The target is the TfoX N-terminal domain-containing protein from Paraburkholderia.

Target sequence: MDASRLEHSAALLVALRVAACRHDRIVERKVFGCPSFFVGQRMMACVYGEQIALKLPQLAVTALLETHGCTVFQPFGRRPMPRWLAFGADSPAFASLEDLFEESLSFVSELPTKE

Starting binder sequence: SWRERRARMSADEKAATLMANGQRAGRVVEQIVAAVRRALGPIADRMTVDELDEVGLEAMMEKDDQLDPAEEFGRPHKPRVFRLIVRAVRAQ

Structure prediction before any mutation:
Amino acid sequence: MDASRLEHSAALLVALRVAACRHDRIVERKVFGCPSFFVGQRMMACVYGEQIALKLPQLAVTALLETHGCTVFQPFGRRPMPRWLAFGADSPAFASLEDLFEESLSFVSELPTKE
Amino acid sequence: SWRERRARMSADEKAATLMANGQRAGRVVEQIVAAVRRALGPIADRMTVDELDEVGLEAMMEKDDQLDPAEEFGRPHKPRVFRLIVRAVRAQ
Repeated sequence: MDASRLEHSAALLVALRVAACRHDRIVERKVFGCPSFFVGQRMMACVYGEQIALKLPQLAVTALLETHGCTVFQPFGRRPMPRWLAFGADSPAFASLEDLFEESLSFVSELPTKE
Repeated sequence: SWRERRARMSADEKAATLMANGQRAGRVVEQIVAAVRRALGPIADRMTVDELDEVGLEAMMEKDDQLDPAEEFGRPHKPRVFRLIVRAVRAQ
């Protein structure tokens, strides 16, 4: 049972950074050692192991689960996070990363501030 | 100190520590979600347990990315995470 190890893909991180750099207000922080991307005080994307995870509207997650290699994000061996889509470099979703990143940014930017 | 011990850790040891911290945060969130469900009763049914857990874990991740493992996870954040989950339920 070696699920306790957590490293992240450098290639996926580069891909997310390329997507993020198209937008001025994205801040990269580490969250439990996972590279994560924030708009305001909300996390919208991260690299977790060999997966990119993106917070998206529920309808978008539901639709994208029909795509090969897409799953609901389920970090740390815990409950799934229903509005988070996860996929790796081998998924067709990876080819749409910049579009999905923009959709995530739009969705999260419209959520109420937490403070 | 945690920072000194972390500096001496192998890549495998660092990865295991990060996983354990995430798992611990998840367990704290489960406790808080249970408390929210008790406090709000049927109102909490506007959201599934997974949705409540998601809000709680996001709150933990958005504030606690550098938390020292020697600290009791969630103690300084429990009231804030509780309120954020309640706010999410009421916004439904």

Every structure and binding outcome here is computed rather than measured.

Trial 1 makes two binder mutations, G22A and E54R. G22 grazes target F32 and F76, while E54, on helix 4, forms salt bridges with target K55 and R83 and lies against M81 through W84. Predicted affinity is far lower, so the starting design remains the baseline. The binder docks differently, with A22 brushing target V27 and R29, and R54 against target F76. Charge repulsion at the original site is plausible, but this pair cannot separate the mutations.

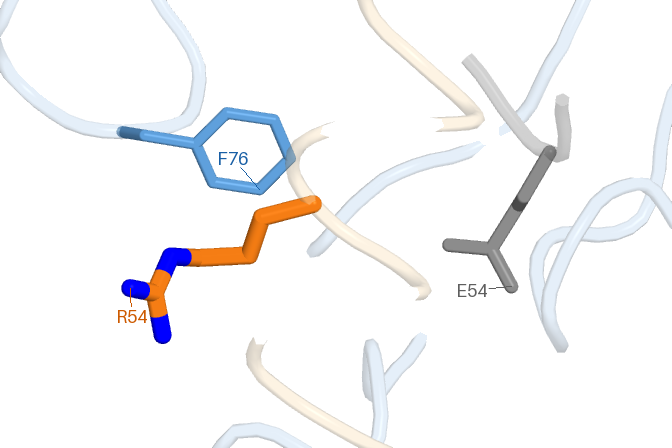
E54R near target F76, with the old binder overlaid on the new pose (old side chain gray, new one orange, target residues blue). Throughout, dashed lines are the polar contacts of just the one model drawn; the text counts only contacts that most of the models share.

Trial 2 tests L18D on helix 2, where the leucine rests against target F32 and G33. Predicted affinity falls sharply. No reliable docking emerges, which suggests that this baseline depends on nonpolar cover for target F32.

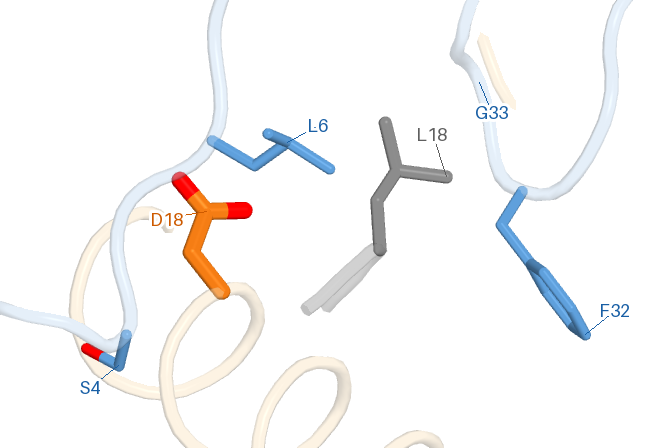
L18D overlaid on the earlier pose, with target S4, L6, F32 and G33.

In trial 3, M19F replaces a methionine touching target S4, L6 and F76. The result is much lower predicted affinity. F19 finds no stable partner, the binder shifts, and contacts with target R5 and R79 are lost. A rigid ring may not fit where the flexible methionine does.

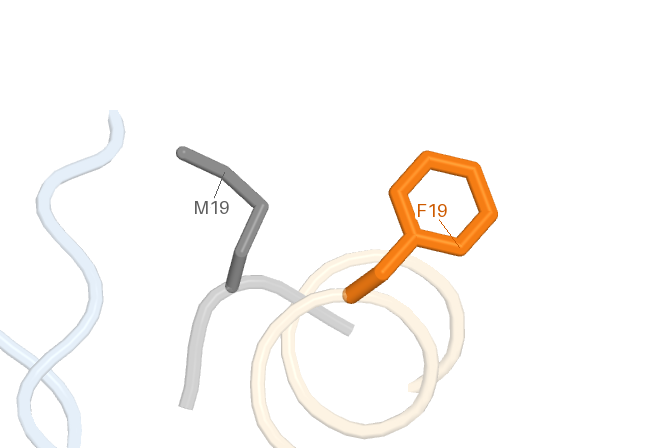
M19F, with the old binder overlaid on the new pose.

Trial 4, A15L, enlarges a helix 2 residue that sits against target R5. Predicted affinity is far below the baseline's. The variant cannot be placed with confidence, so crowding by the leucine is only a possible explanation.

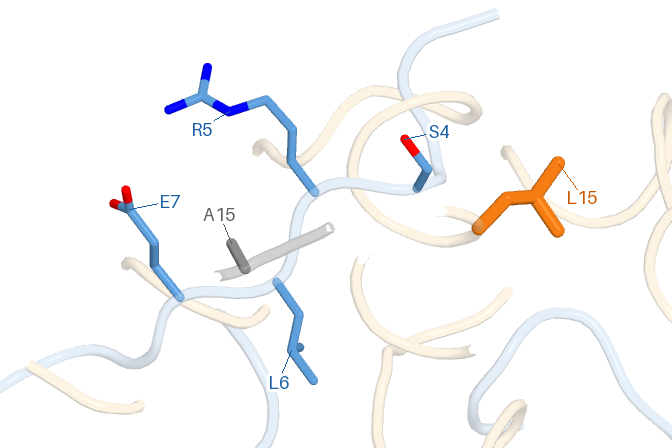
A15L overlaid on the earlier pose, with target S4, R5, L6 and E7.

Trial 5 makes E54R alone, reversing the charge that pairs with target K55 and R83. Again predicted affinity drops steeply. The binder adopts another pose, with R54 on target F76. This mutation is therefore damaging without G22A, probably because a long, positive side chain suits that positive patch poorly.

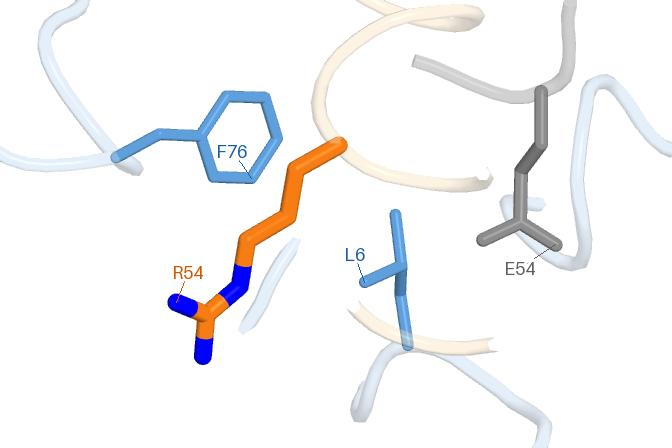
E54R with target L6 and F76, the old binder overlaid on the new pose.

Trial 6, E54S, swaps the same salt-bridging glutamate for a small, neutral residue. Predicted affinity is about the same. S54 touches only target M81, while binder E51 and E58 gain packing against target P82 and W84, respectively. The salt bridges from position 54 thus seem dispensable, and arginine's penalty more likely comes from its charge or bulk.

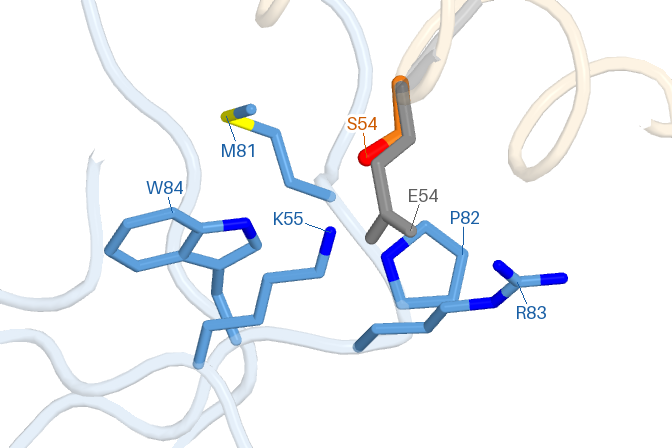
E54S with target K55 and M81 through W84.

In trial 7, L57M alters a helix 4 leucine that contacts target M81. Predicted affinity is higher, and this variant becomes the baseline. M57 reaches both F76 and M81 on the target, and binder D64 gains contacts with target V31 and F32, although the salt bridge from binder D12 to target R5 is lost. The unbranched methionine probably spans this hydrophobic surface more easily.

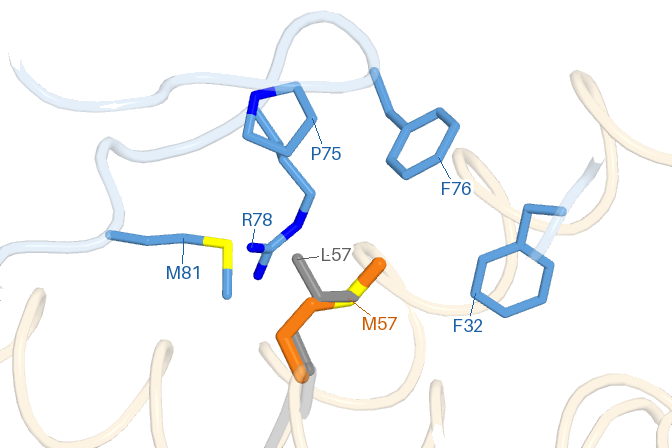
L57M with target F32, P75, F76, R78 and M81.

Trial 8 introduces D65E, lengthening an aspartate that only skims target R29 in this baseline. Predicted affinity hardly moves. E65 has no lasting contact, and binder E62 and D64 lose their links to target R29. The extra reach appears to offer nothing here.

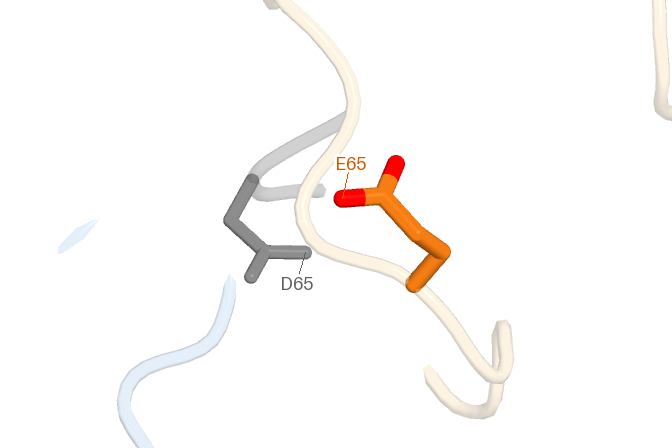
D65E, with the old binder overlaid on the new pose.

Trial 9 makes D53Y on helix 4, where the aspartate lies against target R79. Predicted affinity rises, and Y53 joins M57 in the baseline. The tyrosine contacts target R78, R79 and M81, while binder Q66 replaces D64 against target V31 and F32. Arginine has a nonpolar stem and a flat head, so a broad ring may suit this loop better than a short acid.

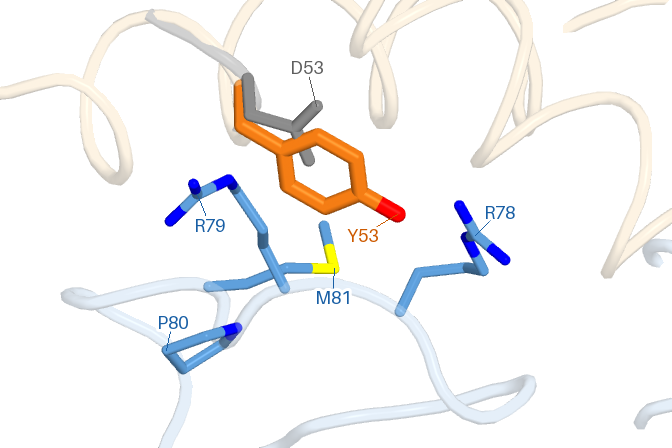
D53Y with target R78, R79, P80 and M81.

Trial 10 combines E30Q and E54W. E30 forms a salt bridge with target R78 and touches R79, while E54 pairs with target K55 and R83. Predicted affinity is far lower, and no dependable pose is found. Since serine is tolerated at position 54, tryptophan's bulk is a reasonable suspect, but the lost charge at position 30 may also matter.

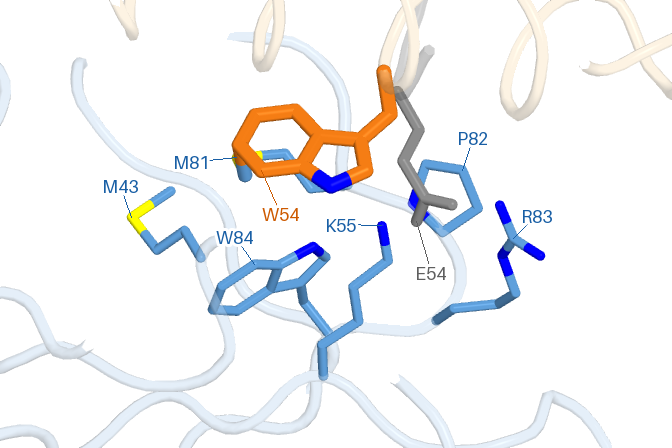
E54W with target M43, K55 and M81 through W84.

In trial 11, E62Y replaces a glutamate that lies against target F38 and R42, hydrogen-bonds to the M43 backbone and pairs with K114. There is little change in predicted affinity. Y62 only brushes target F38 and Q41, but binder D64 and D65 pick up contacts with target R29 and K30, which may offset the losses.

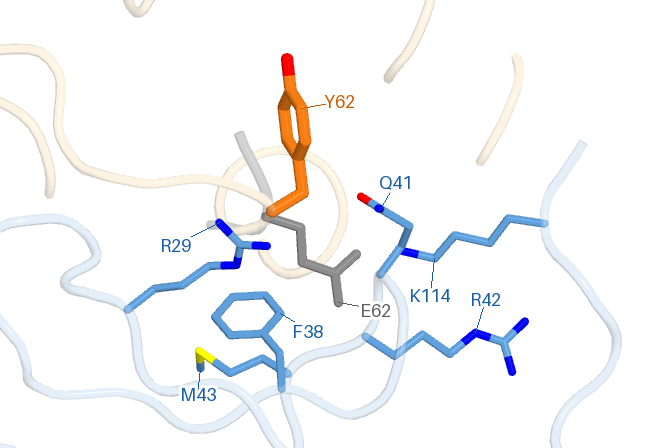
E62Y with target R29, F38, Q41, R42, M43 and K114.

Trial 12, Y53F, removes the hydroxyl from the ring lying on target R78, R79 and M81. Predicted affinity holds level, and the baseline keeps tyrosine. F53 has the same partners, suggesting that the ring itself supplies the benefit.

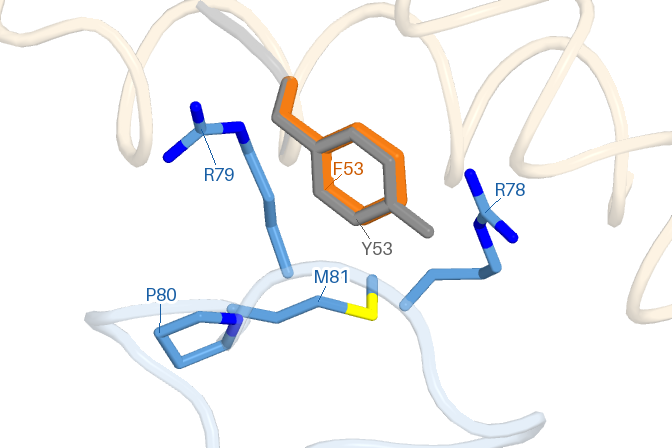
Y53F with target R78, R79, P80 and M81.

Trial 13 tests D12L at a helix 2 position now in only marginal contact with target R5. Predicted affinity is essentially unchanged. L12 makes no consistent contact, as might be expected at the edge of an interface.

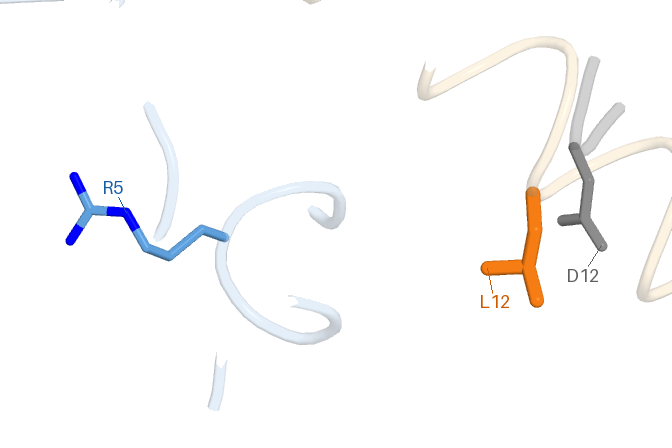
D12L with target R5.

In trial 14, R87S shortens a helix 6 arginine that hydrogen-bonds to the backbone of target K114. Predicted affinity stays near the baseline's. S87 no longer engages the target, so that bond, close to the end of the target chain, probably contributes little.

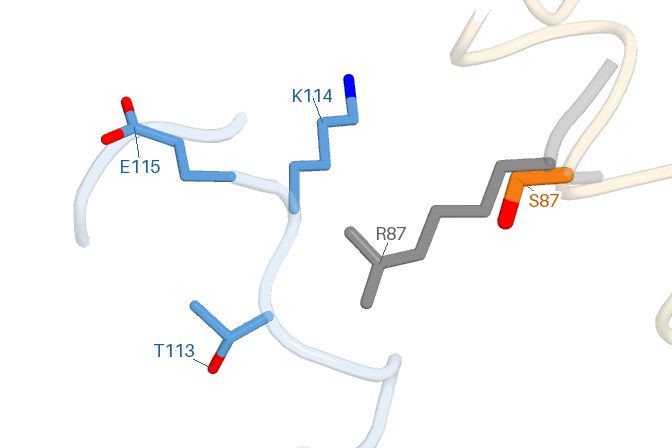
R87S with target T113, K114 and E115.

Trial 15, R87A, replaces the same arginine, still bonded to target K114 in the baseline. This too leaves predicted affinity about where it was. A87 has no stable partner either, supporting the view that the arginine is optional.

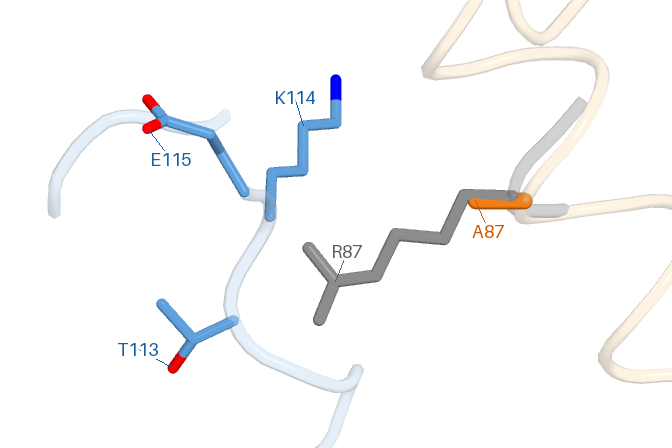
R87A with target T113, K114 and E115.

Trial 16 pairs L18F with L84S. L18 covers target F32 and G33, and L84, on helix 6, touches target K114. Predicted affinity is similar, and neither mutation is kept. F18 preserves the leucine's contacts, while S84 lets go of the target. Both changes appear tolerable, though opposing effects could be cancelling.

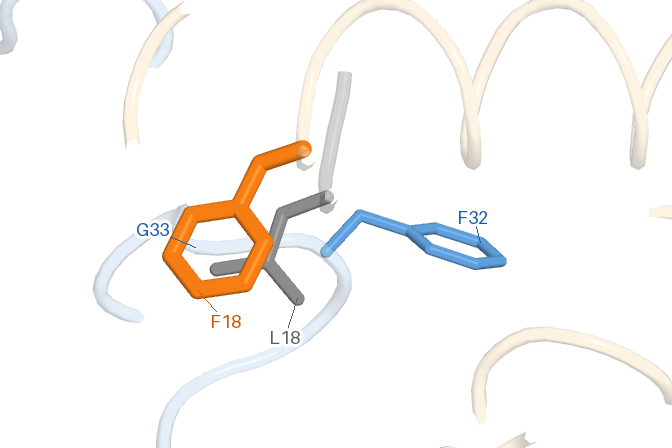
L18F with target F32 and G33.

Trial 17 combines L18D and E72L. L18 rests on target F32 and G33, whereas E72, on helix 5, has no regular target contact. Predicted affinity is higher, and both mutations enter the baseline. D18 retains the leucine's partners, L72 settles against target F32, and binder D64 returns to that residue in place of Q66. The new leucine may supply nonpolar cover that makes D18 tolerable, unlike in trial 2. However, M57 and Y53 are also present now, and E72L is never tested alone, so the gain belongs to the pair.

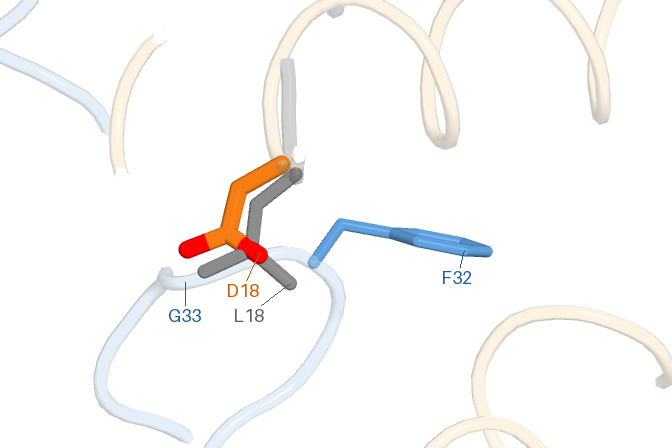
L18D with target F32 and G33.

The best design overall carries L18D, D53Y, L57M and E72L. Its predicted affinity is far higher than the starting design's, and its interface is modelled with confidence.

Final binder sequence: SWRERRARMSADEKAATDMANGQRAGRVVEQIVAAVRRALGPIADRMTVDELYEVGMEAMMEKDDQLDPAELFGRPHKPRVFRLIVRAVRAQ

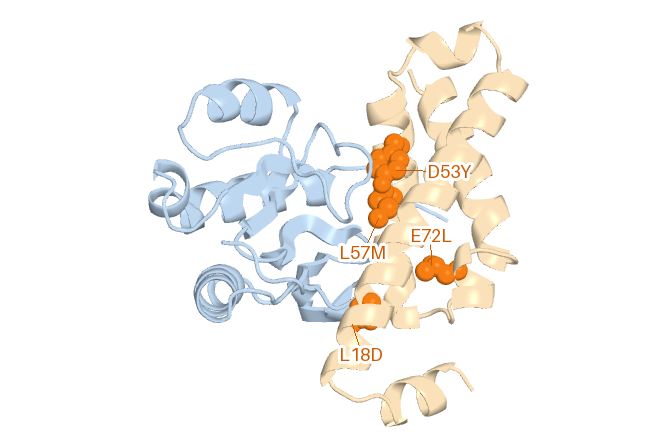
The final complex, with the target pale blue, the binder pale orange and side chains that differ from the start as orange spheres.

The predictions favor a binder whose helices 2 and 4 cover the target's hydrophobic F32, F76 and M81. On the binder, that means methionine at 57, an aromatic ring at 53, and retention of the flexible M19 and small A15. Nonpolar cover for target F32 also seems important: leucine or phenylalanine serves at binder position 18, while aspartate is accepted there only in the design that also has L72, M57 and Y53.

Around this core, binder E30 and D50 pair with target R78 and R79, respectively, and binder E54 and E58 pair with target K55. Not every salt bridge appears necessary, since position 54 accepts serine, and the substitutions tried at binder positions 12, 62, 65 and 87 make little predicted difference. The predictions disfavor arginine at 54, tryptophan at 54 together with glutamine at 30, phenylalanine at 19, leucine at 15, and aspartate at 18 as a lone change to the starting design.